# Mutating a minibinder against a winged helix-turn-helix protein

The target was a winged helix-turn-helix domain-containing protein from Eubacteriales.

Target sequence: MNKVEVKAYLDNVEVLLTAGEYKLLLSLMENKNRAMTRTKLLEMLWDVDGNFVNDNTLTVTIKRLREKLKNPPCIKTLRGIGYRMEDS

Starting binder sequence: SSRALNALYDSLLFAAQQTQRLIRRYRGQGDRRMARRLERILRRTQRAISRVEVLLAAEYRAWEAAQAANQ

Predicted starting complex, target first:
Amino acid sequence: MNKVEVKAYLDNVEVLLTAGEYKLLLSLMENKNRAMTRTKLLEMLWDVDGNFVNDNTLTVTIKRLREKLKNPPCIKTLRGIGYRMEDS
Amino acid sequence: SSRALNALYDSLLFAAQQTQRLIRRYRGQGDRRMARRLERILRRTQRAISRVEVLLAAEYRAWEAAQAANQ
């Protein structure tokens, strides 16, 4: 696995993300206020590791991303659909 | 506990990453026998990762269902 740690900032505090966590964060940010289906997000994670694409991986990755960002209110779970990042 | 399980997950991810680096190194050196041995280790590590993901995901889905129901 060619994992790359990526630096991110939360309120000017550095946060280290795995490549998969960073890709998810970017995908949600680039699509703010749009429901991102689990299928679409899994497709995006495929390109990071090449063969680590299953539903459990997405659940774990998004939860760990949320924890590292200290559970920001802007990331919402859309039950049965996926996730959405909101502006406020 | 999810703290212990997350620590194991991190360790397995790191081990997989290091094993992949070694595979590339031995392939570059032409040592196909060692590379194949390491590939078997990588597959076992990846299976362990998947098993840990099943456990972690089950816990996280319960949490997410509760969060969505409160929205």

All structures and binding effects described here were predicted by computation, and none was measured.

## Round 1: Q20Y, E53T, A57E

Together, Q20Y, E53T and A57E sent computed binding sharply down, leaving no reliable pose. On the binder's second helix, Glu53 had hydrogen-bonded to target Thr57 and packed against Thr57 and Val60, while Ala57 had rested on target Asn56 and Thr59. Binder Gln20, on the first helix, had no consistent contact. Threonine may have been too short, or glutamate too bulky, but the effects could not be separated.

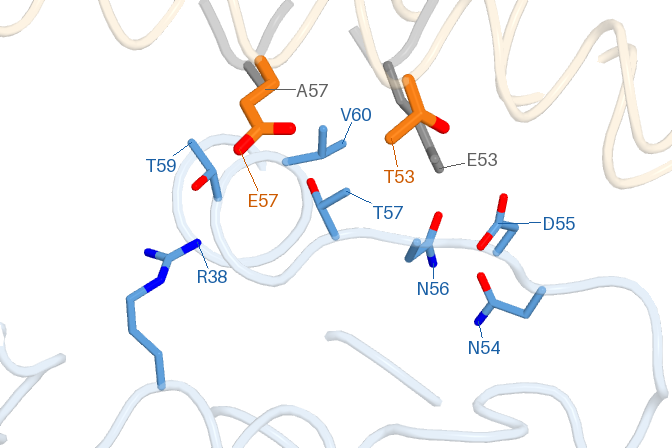
E53T and A57E near target Asn56, Thr57, Thr59 and Val60, with old side chains gray, new ones orange and target residues blue. In every panel, a dashed line is a polar contact in that particular model; the description keeps to bonds found in a majority of the models.

## Round 2: D10Y

With D10Y, computed binding went far down and no dependable pose remained. Asp10, on the binder's first helix, had formed a salt bridge with target Arg64. The large, neutral tyrosine could not replace that charge pairing, which probably explained the loss.

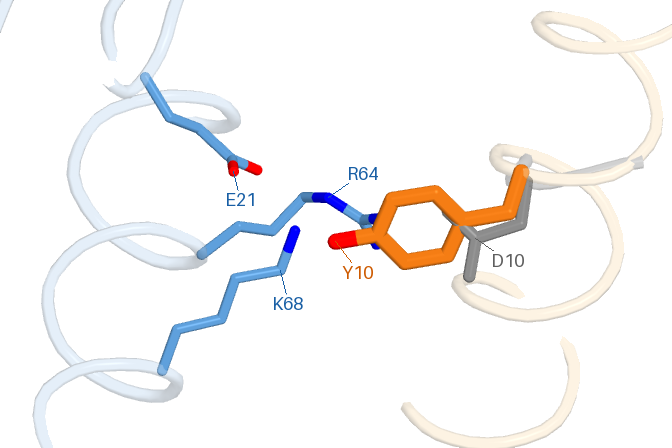
D10Y overlaid on the earlier pose, near target Glu21, Arg64 and Lys68.

## Round 3: N6D

N6D left computed binding about level and was not kept. On the binder's first helix, Asn6 had hydrogen-bonded to target Arg64. Aspartate formed salt bridges with target Lys63 and Arg64 but also lay close to target Glu67, so repulsion may have offset the attraction.

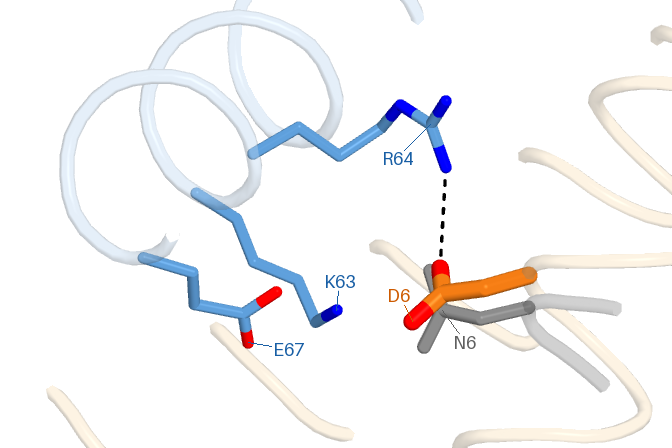
N6D beside target Lys63, Arg64 and Glu67.

## Round 4: A16F, R61M, E64Q

Computed binding went down under A16F, R61M and E64Q, and the pose shifted. Binder Phe16 reached target Asn51, where alanine had made no lasting contact. Binder Met61 lost arginine's salt bridge to target Asp55 and hydrogen bond to Asn56. Binder Glu64 had paired with target Arg66, packed on the strand residues Thr77 and Tyr83, and hydrogen-bonded to Tyr83, whereas glutamine only grazed Thr77. These polar losses plausibly outweighed the new packing.

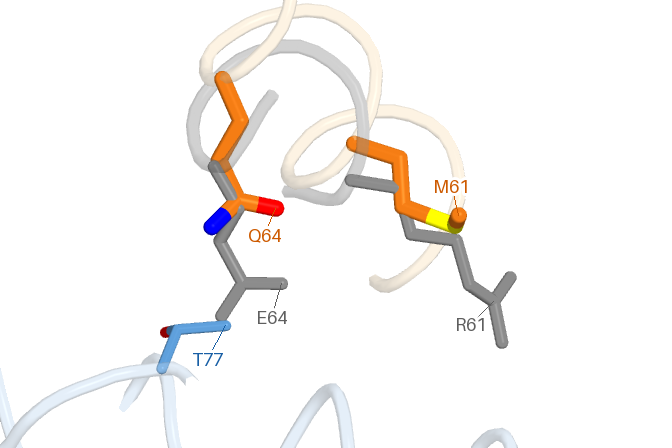
E64Q and R61M with target Thr77, the old binder overlaid on the new pose.

## Round 5: N6A, D10R, R61Y

The combination of N6A, D10R and R61Y drove computed binding steeply down, with no trustworthy pose. It removed the binder side chains Asn6 and Asp10 that held target Arg64, along with Arg61, the partner of target Asp55 and Asn56. Placing a positive charge opposite Arg64 was a likely contributor, though it was not tested alone.

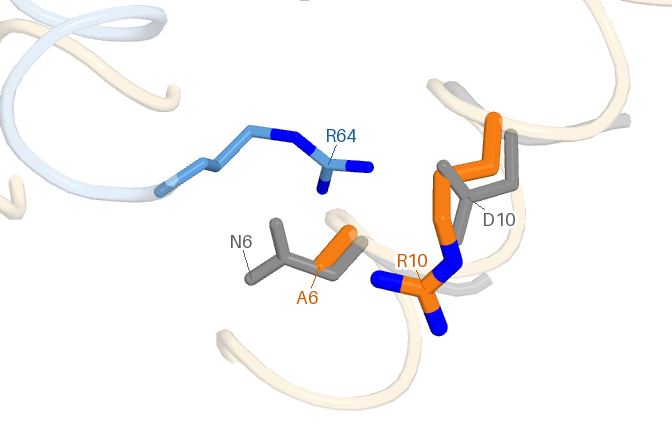
D10R and N6A overlaid on the earlier pose, beside target Arg64.

## Round 6: Y9F

After Y9F, computed binding went down heavily and the binder could not be placed with confidence. Tyr9, on its first helix, had packed against target Val60 and Arg64. Phenylalanine kept the ring and lacked only the hydroxyl. No hydrogen bond to the target had been seen for that group, so the contacts did not explain the drop.

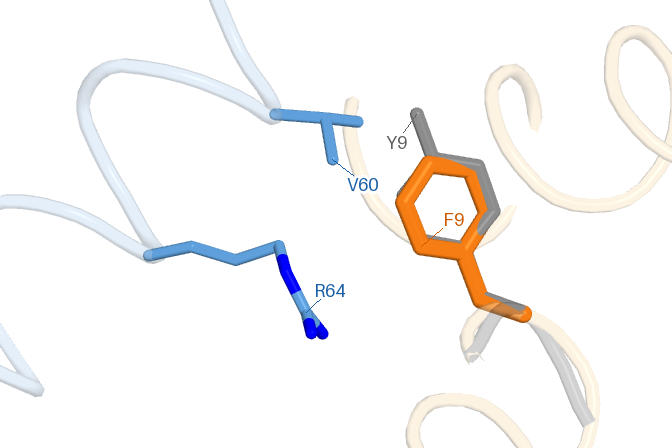
Y9F beside target Val60 and Arg64.

## Round 7: A68L

Computed binding held roughly steady with A68L, and the parent sequence was retained. Ala68, near the end of the binder's second helix, had touched Arg79 in a target loop, but leucine found no stable partner. Elsewhere, binder Gln20 and Gln46 gained hydrogen bonds to the backbone of target Gly50, without net benefit.

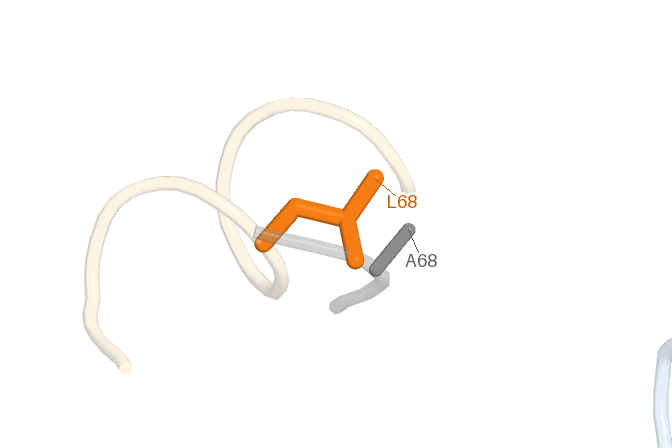
A68L, the old binder overlaid on the new pose, with no target residue near enough to draw.

## Round 8: A16R, R24Q, E53R

A16R, R24Q and E53R brought computed binding far down and gave no credible pose. Binder Ala16 had lacked a regular contact, Arg24 had hydrogen-bonded to target Asn2, and Glu53 had engaged target Thr57 and Val60. Reversing the charge at position 53 may have disrupted that site, although the other mutations could have shared the blame.

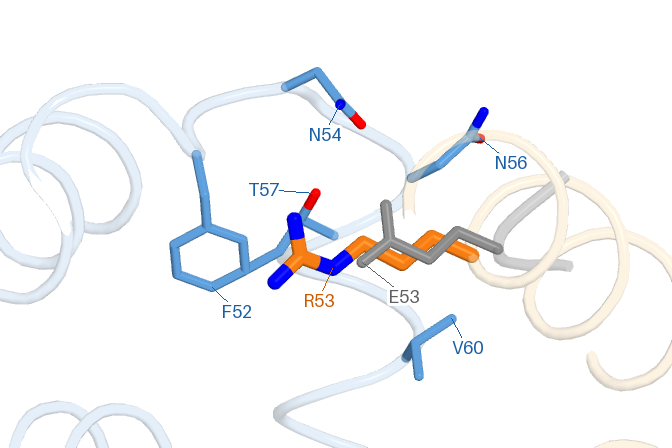
E53R overlaid on the earlier pose, near target Phe52, Asn54, Asn56, Thr57 and Val60.

## Round 9: Q20W

Q20W took computed binding down. Neither glutamine nor tryptophan at this first-helix position touched the target consistently. The pose nevertheless shifted, and binder Trp63 lost its packing on target Lys63 and Arg66. Any effect of the larger ring was therefore probably indirect.

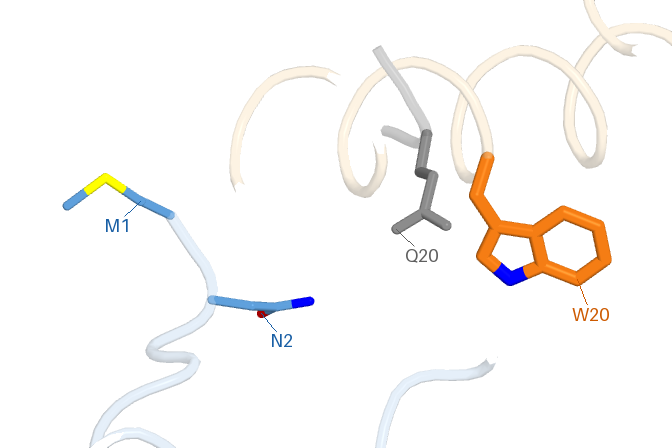
Q20W near target Met1 and Asn2.

## Round 10: L56M

Computed binding went up with L56M, and this variant became the parent sequence. Like leucine, methionine on the binder's second helix packed against target Val60, and its flexible, unbranched chain may have fitted better. Binder Arg61 and Glu64 gained hydrogen bonds to target Thr59 and Thr77, respectively.

Binder Tyr60 also traded packing on target Val60 for a hydrogen bond to Arg66. That exchange had appeared in neutral and unfavorable rounds too, so it was unlikely to explain the gain.

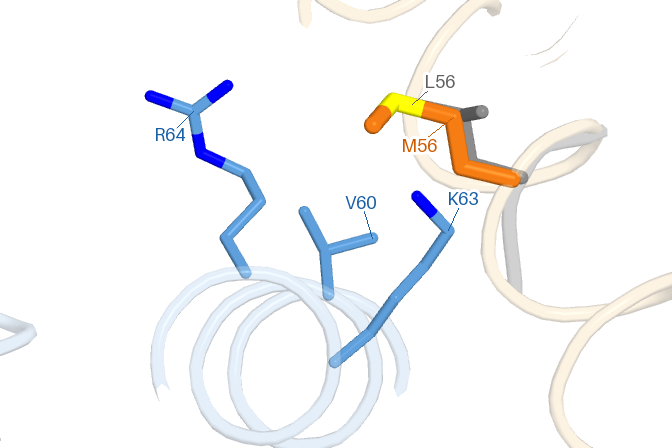
L56M beside target Val60, Lys63 and Arg64.

## Round 11: R24V, Y60W, E64V

With R24V, Y60W and E64V, computed binding went a long way down and the pose moved. Binder Arg24 had by then only brushed target Met1, so valine gave up little there. Binder Trp60 preserved tyrosine's packing on target Thr59 and Lys63 but lost the hydrogen bond to Arg66. Binder Val64 gave up all of glutamate's contacts with target Arg66, Thr77 and Tyr83. As in round 4, the result suggested a need for an acid facing Arg66, without isolating it.

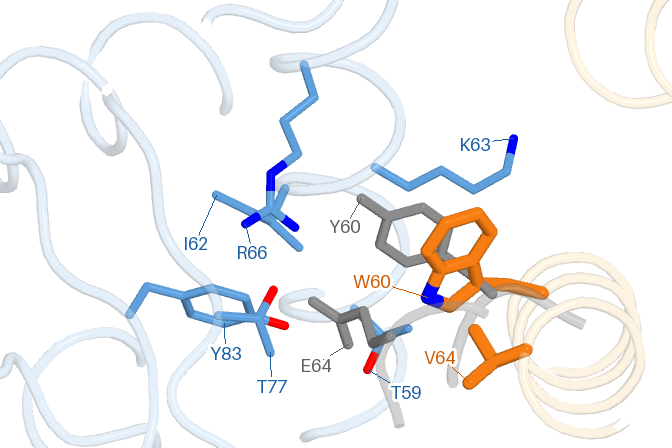
Y60W and E64V near target Thr59, Lys63, Arg66, Thr77 and Tyr83.

## Round 12: D10N

D10N sent computed binding sharply down, and no reliable pose was found. Asparagine nearly matched binder Asp10 in size and could still form hydrogen bonds, but could not make the salt bridge to target Arg64. Alongside the tyrosine and arginine variants, this pointed to negative charge as the requirement.

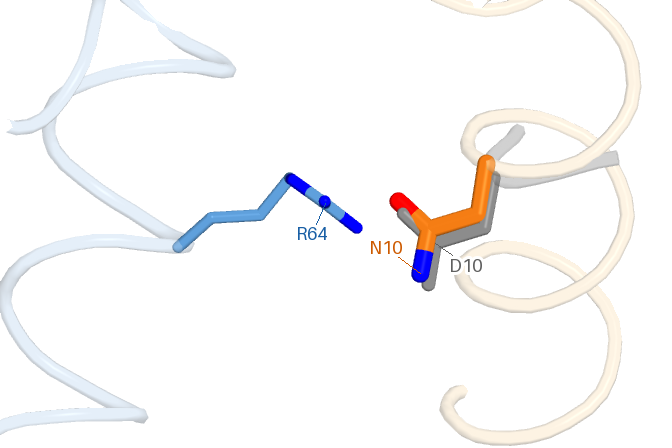
D10N overlaid on the earlier pose, beside target Arg64.

## Round 13: R21K

R21K barely moved computed binding and was not carried forward. Arg21, on the binder's first helix, had packed against and hydrogen-bonded to target Asn2, while lysine made no persistent contact. Binder Gln17 picked up packing on target Met1. These contacts with the target's N-terminus seemed to be minor or interchangeable.

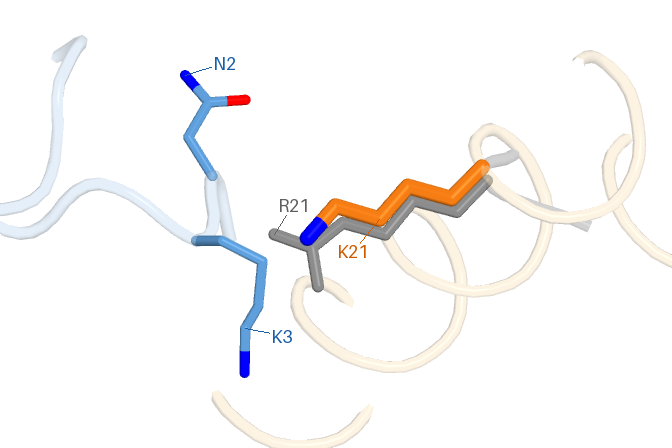
R21K near target Asn2 and Lys3.

## Round 14: N6D, Q17D, E53Q

Under N6D, Q17D and E53Q, computed binding went steeply down, leaving the pose uncertain. Binder Asn6 had bonded to target Arg64, Gln17 to the backbone of target Lys3, and Glu53 to target Thr57. N6D alone had been neutral in the earlier parent sequence, so suspicion fell on shortening residue 17, neutralizing residue 53, or the combination.

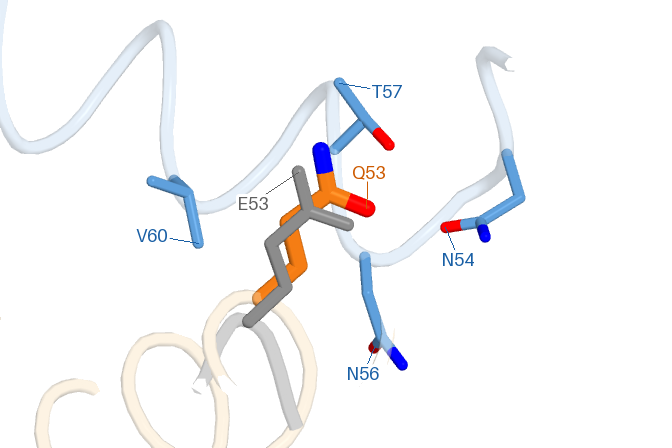
E53Q overlaid on the earlier pose, near target Asn54, Asn56, Thr57 and Val60.

## Round 15: E53L

Computed binding went down with E53L. Leucine kept binder Glu53's packing on target Thr57 and Val60 and added Asn56, but lost the hydrogen bond to Thr57. Extra nonpolar contact apparently could not replace the carboxylate, a reading consistent with the declines in every other round that mutated this position.

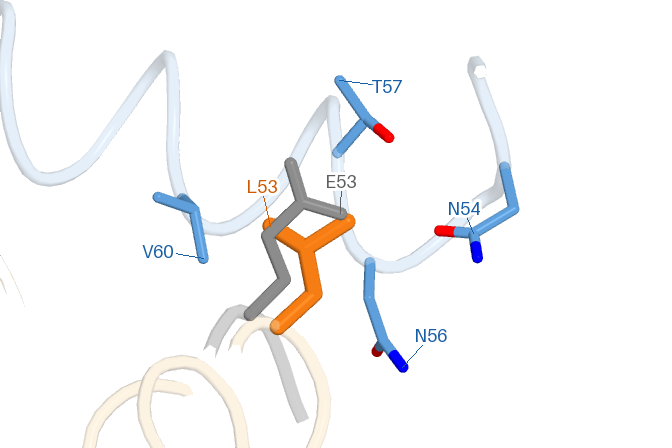
E53L beside target Asn54, Asn56, Thr57 and Val60.

## Round 16: A35V, Y60E, A68E

A35V, Y60E and A68E, all on the binder's second helix, moved computed binding up and were kept. Residue 35 had no steady target contact before or after. Glu60 retained tyrosine's packing on target Thr59 and Lys63 and replaced the hydrogen bond to Arg66 with a salt bridge. Glu68 formed a salt bridge with target Arg79, which alanine had merely touched.

Binder Glu59 also paired with target Lys63, and binder Trp63 regained target Arg66, although Glu64 lost its packing on target Tyr83. Better charge matching was the likely benefit, but no single mutation could be credited.

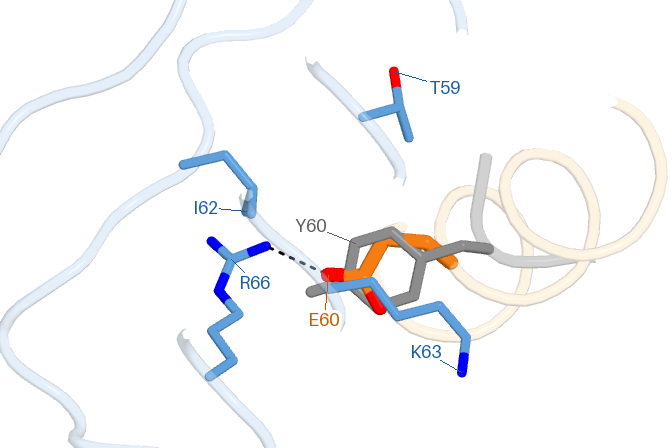
Y60E beside target Thr59, Ile62, Lys63 and Arg66.

## What the target wants from a binder

The best design carried A35V, L56M, Y60E and A68E. Its computed binding was far above that of the starting design, and its interface was predicted with confidence.

Final binder sequence: SSRALNALYDSLLFAAQQTQRLIRRYRGQGDRRMVRRLERILRRTQRAISRVEVLMAAEERAWEAAQEANQ

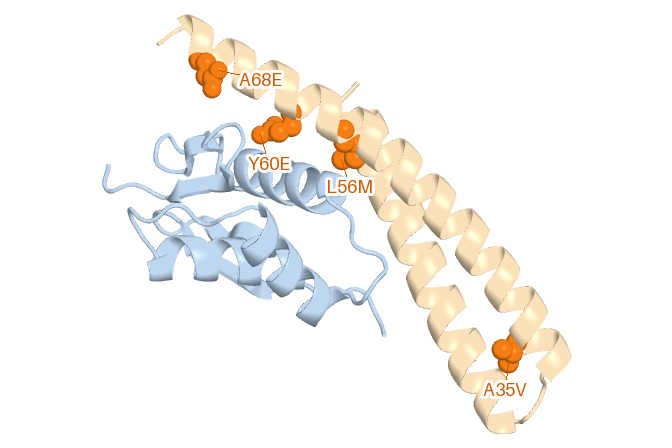
The final complex, with the target pale blue, the binder pale orange and the mutated side chains as orange spheres.

The predictions favored a binder that packed around target Val60 and offered acids to the nearby basic residues. Single mutations gave the firmest support: on the binder, Asp10 facing target Arg64, Tyr9 with its hydroxyl, Glu53 bonding to target Thr57, and Met56 against target Val60.

Combined mutations suggested further value in binder glutamates at positions 60 and 64 for target Arg66, and at 68 for target Arg79. Binder Ala57 and Arg61, both contacting target Asn56, were replaced only in unfavorable combinations, making them reasonable to retain.

The predictions argued against removing the charge at binder position 10, trading Glu53 or Glu64 for a nonpolar side chain, and placing tryptophan at position 20. Added acidity was not always rewarded: at binder position 6, close to the target's own Glu67, it brought no computed gain.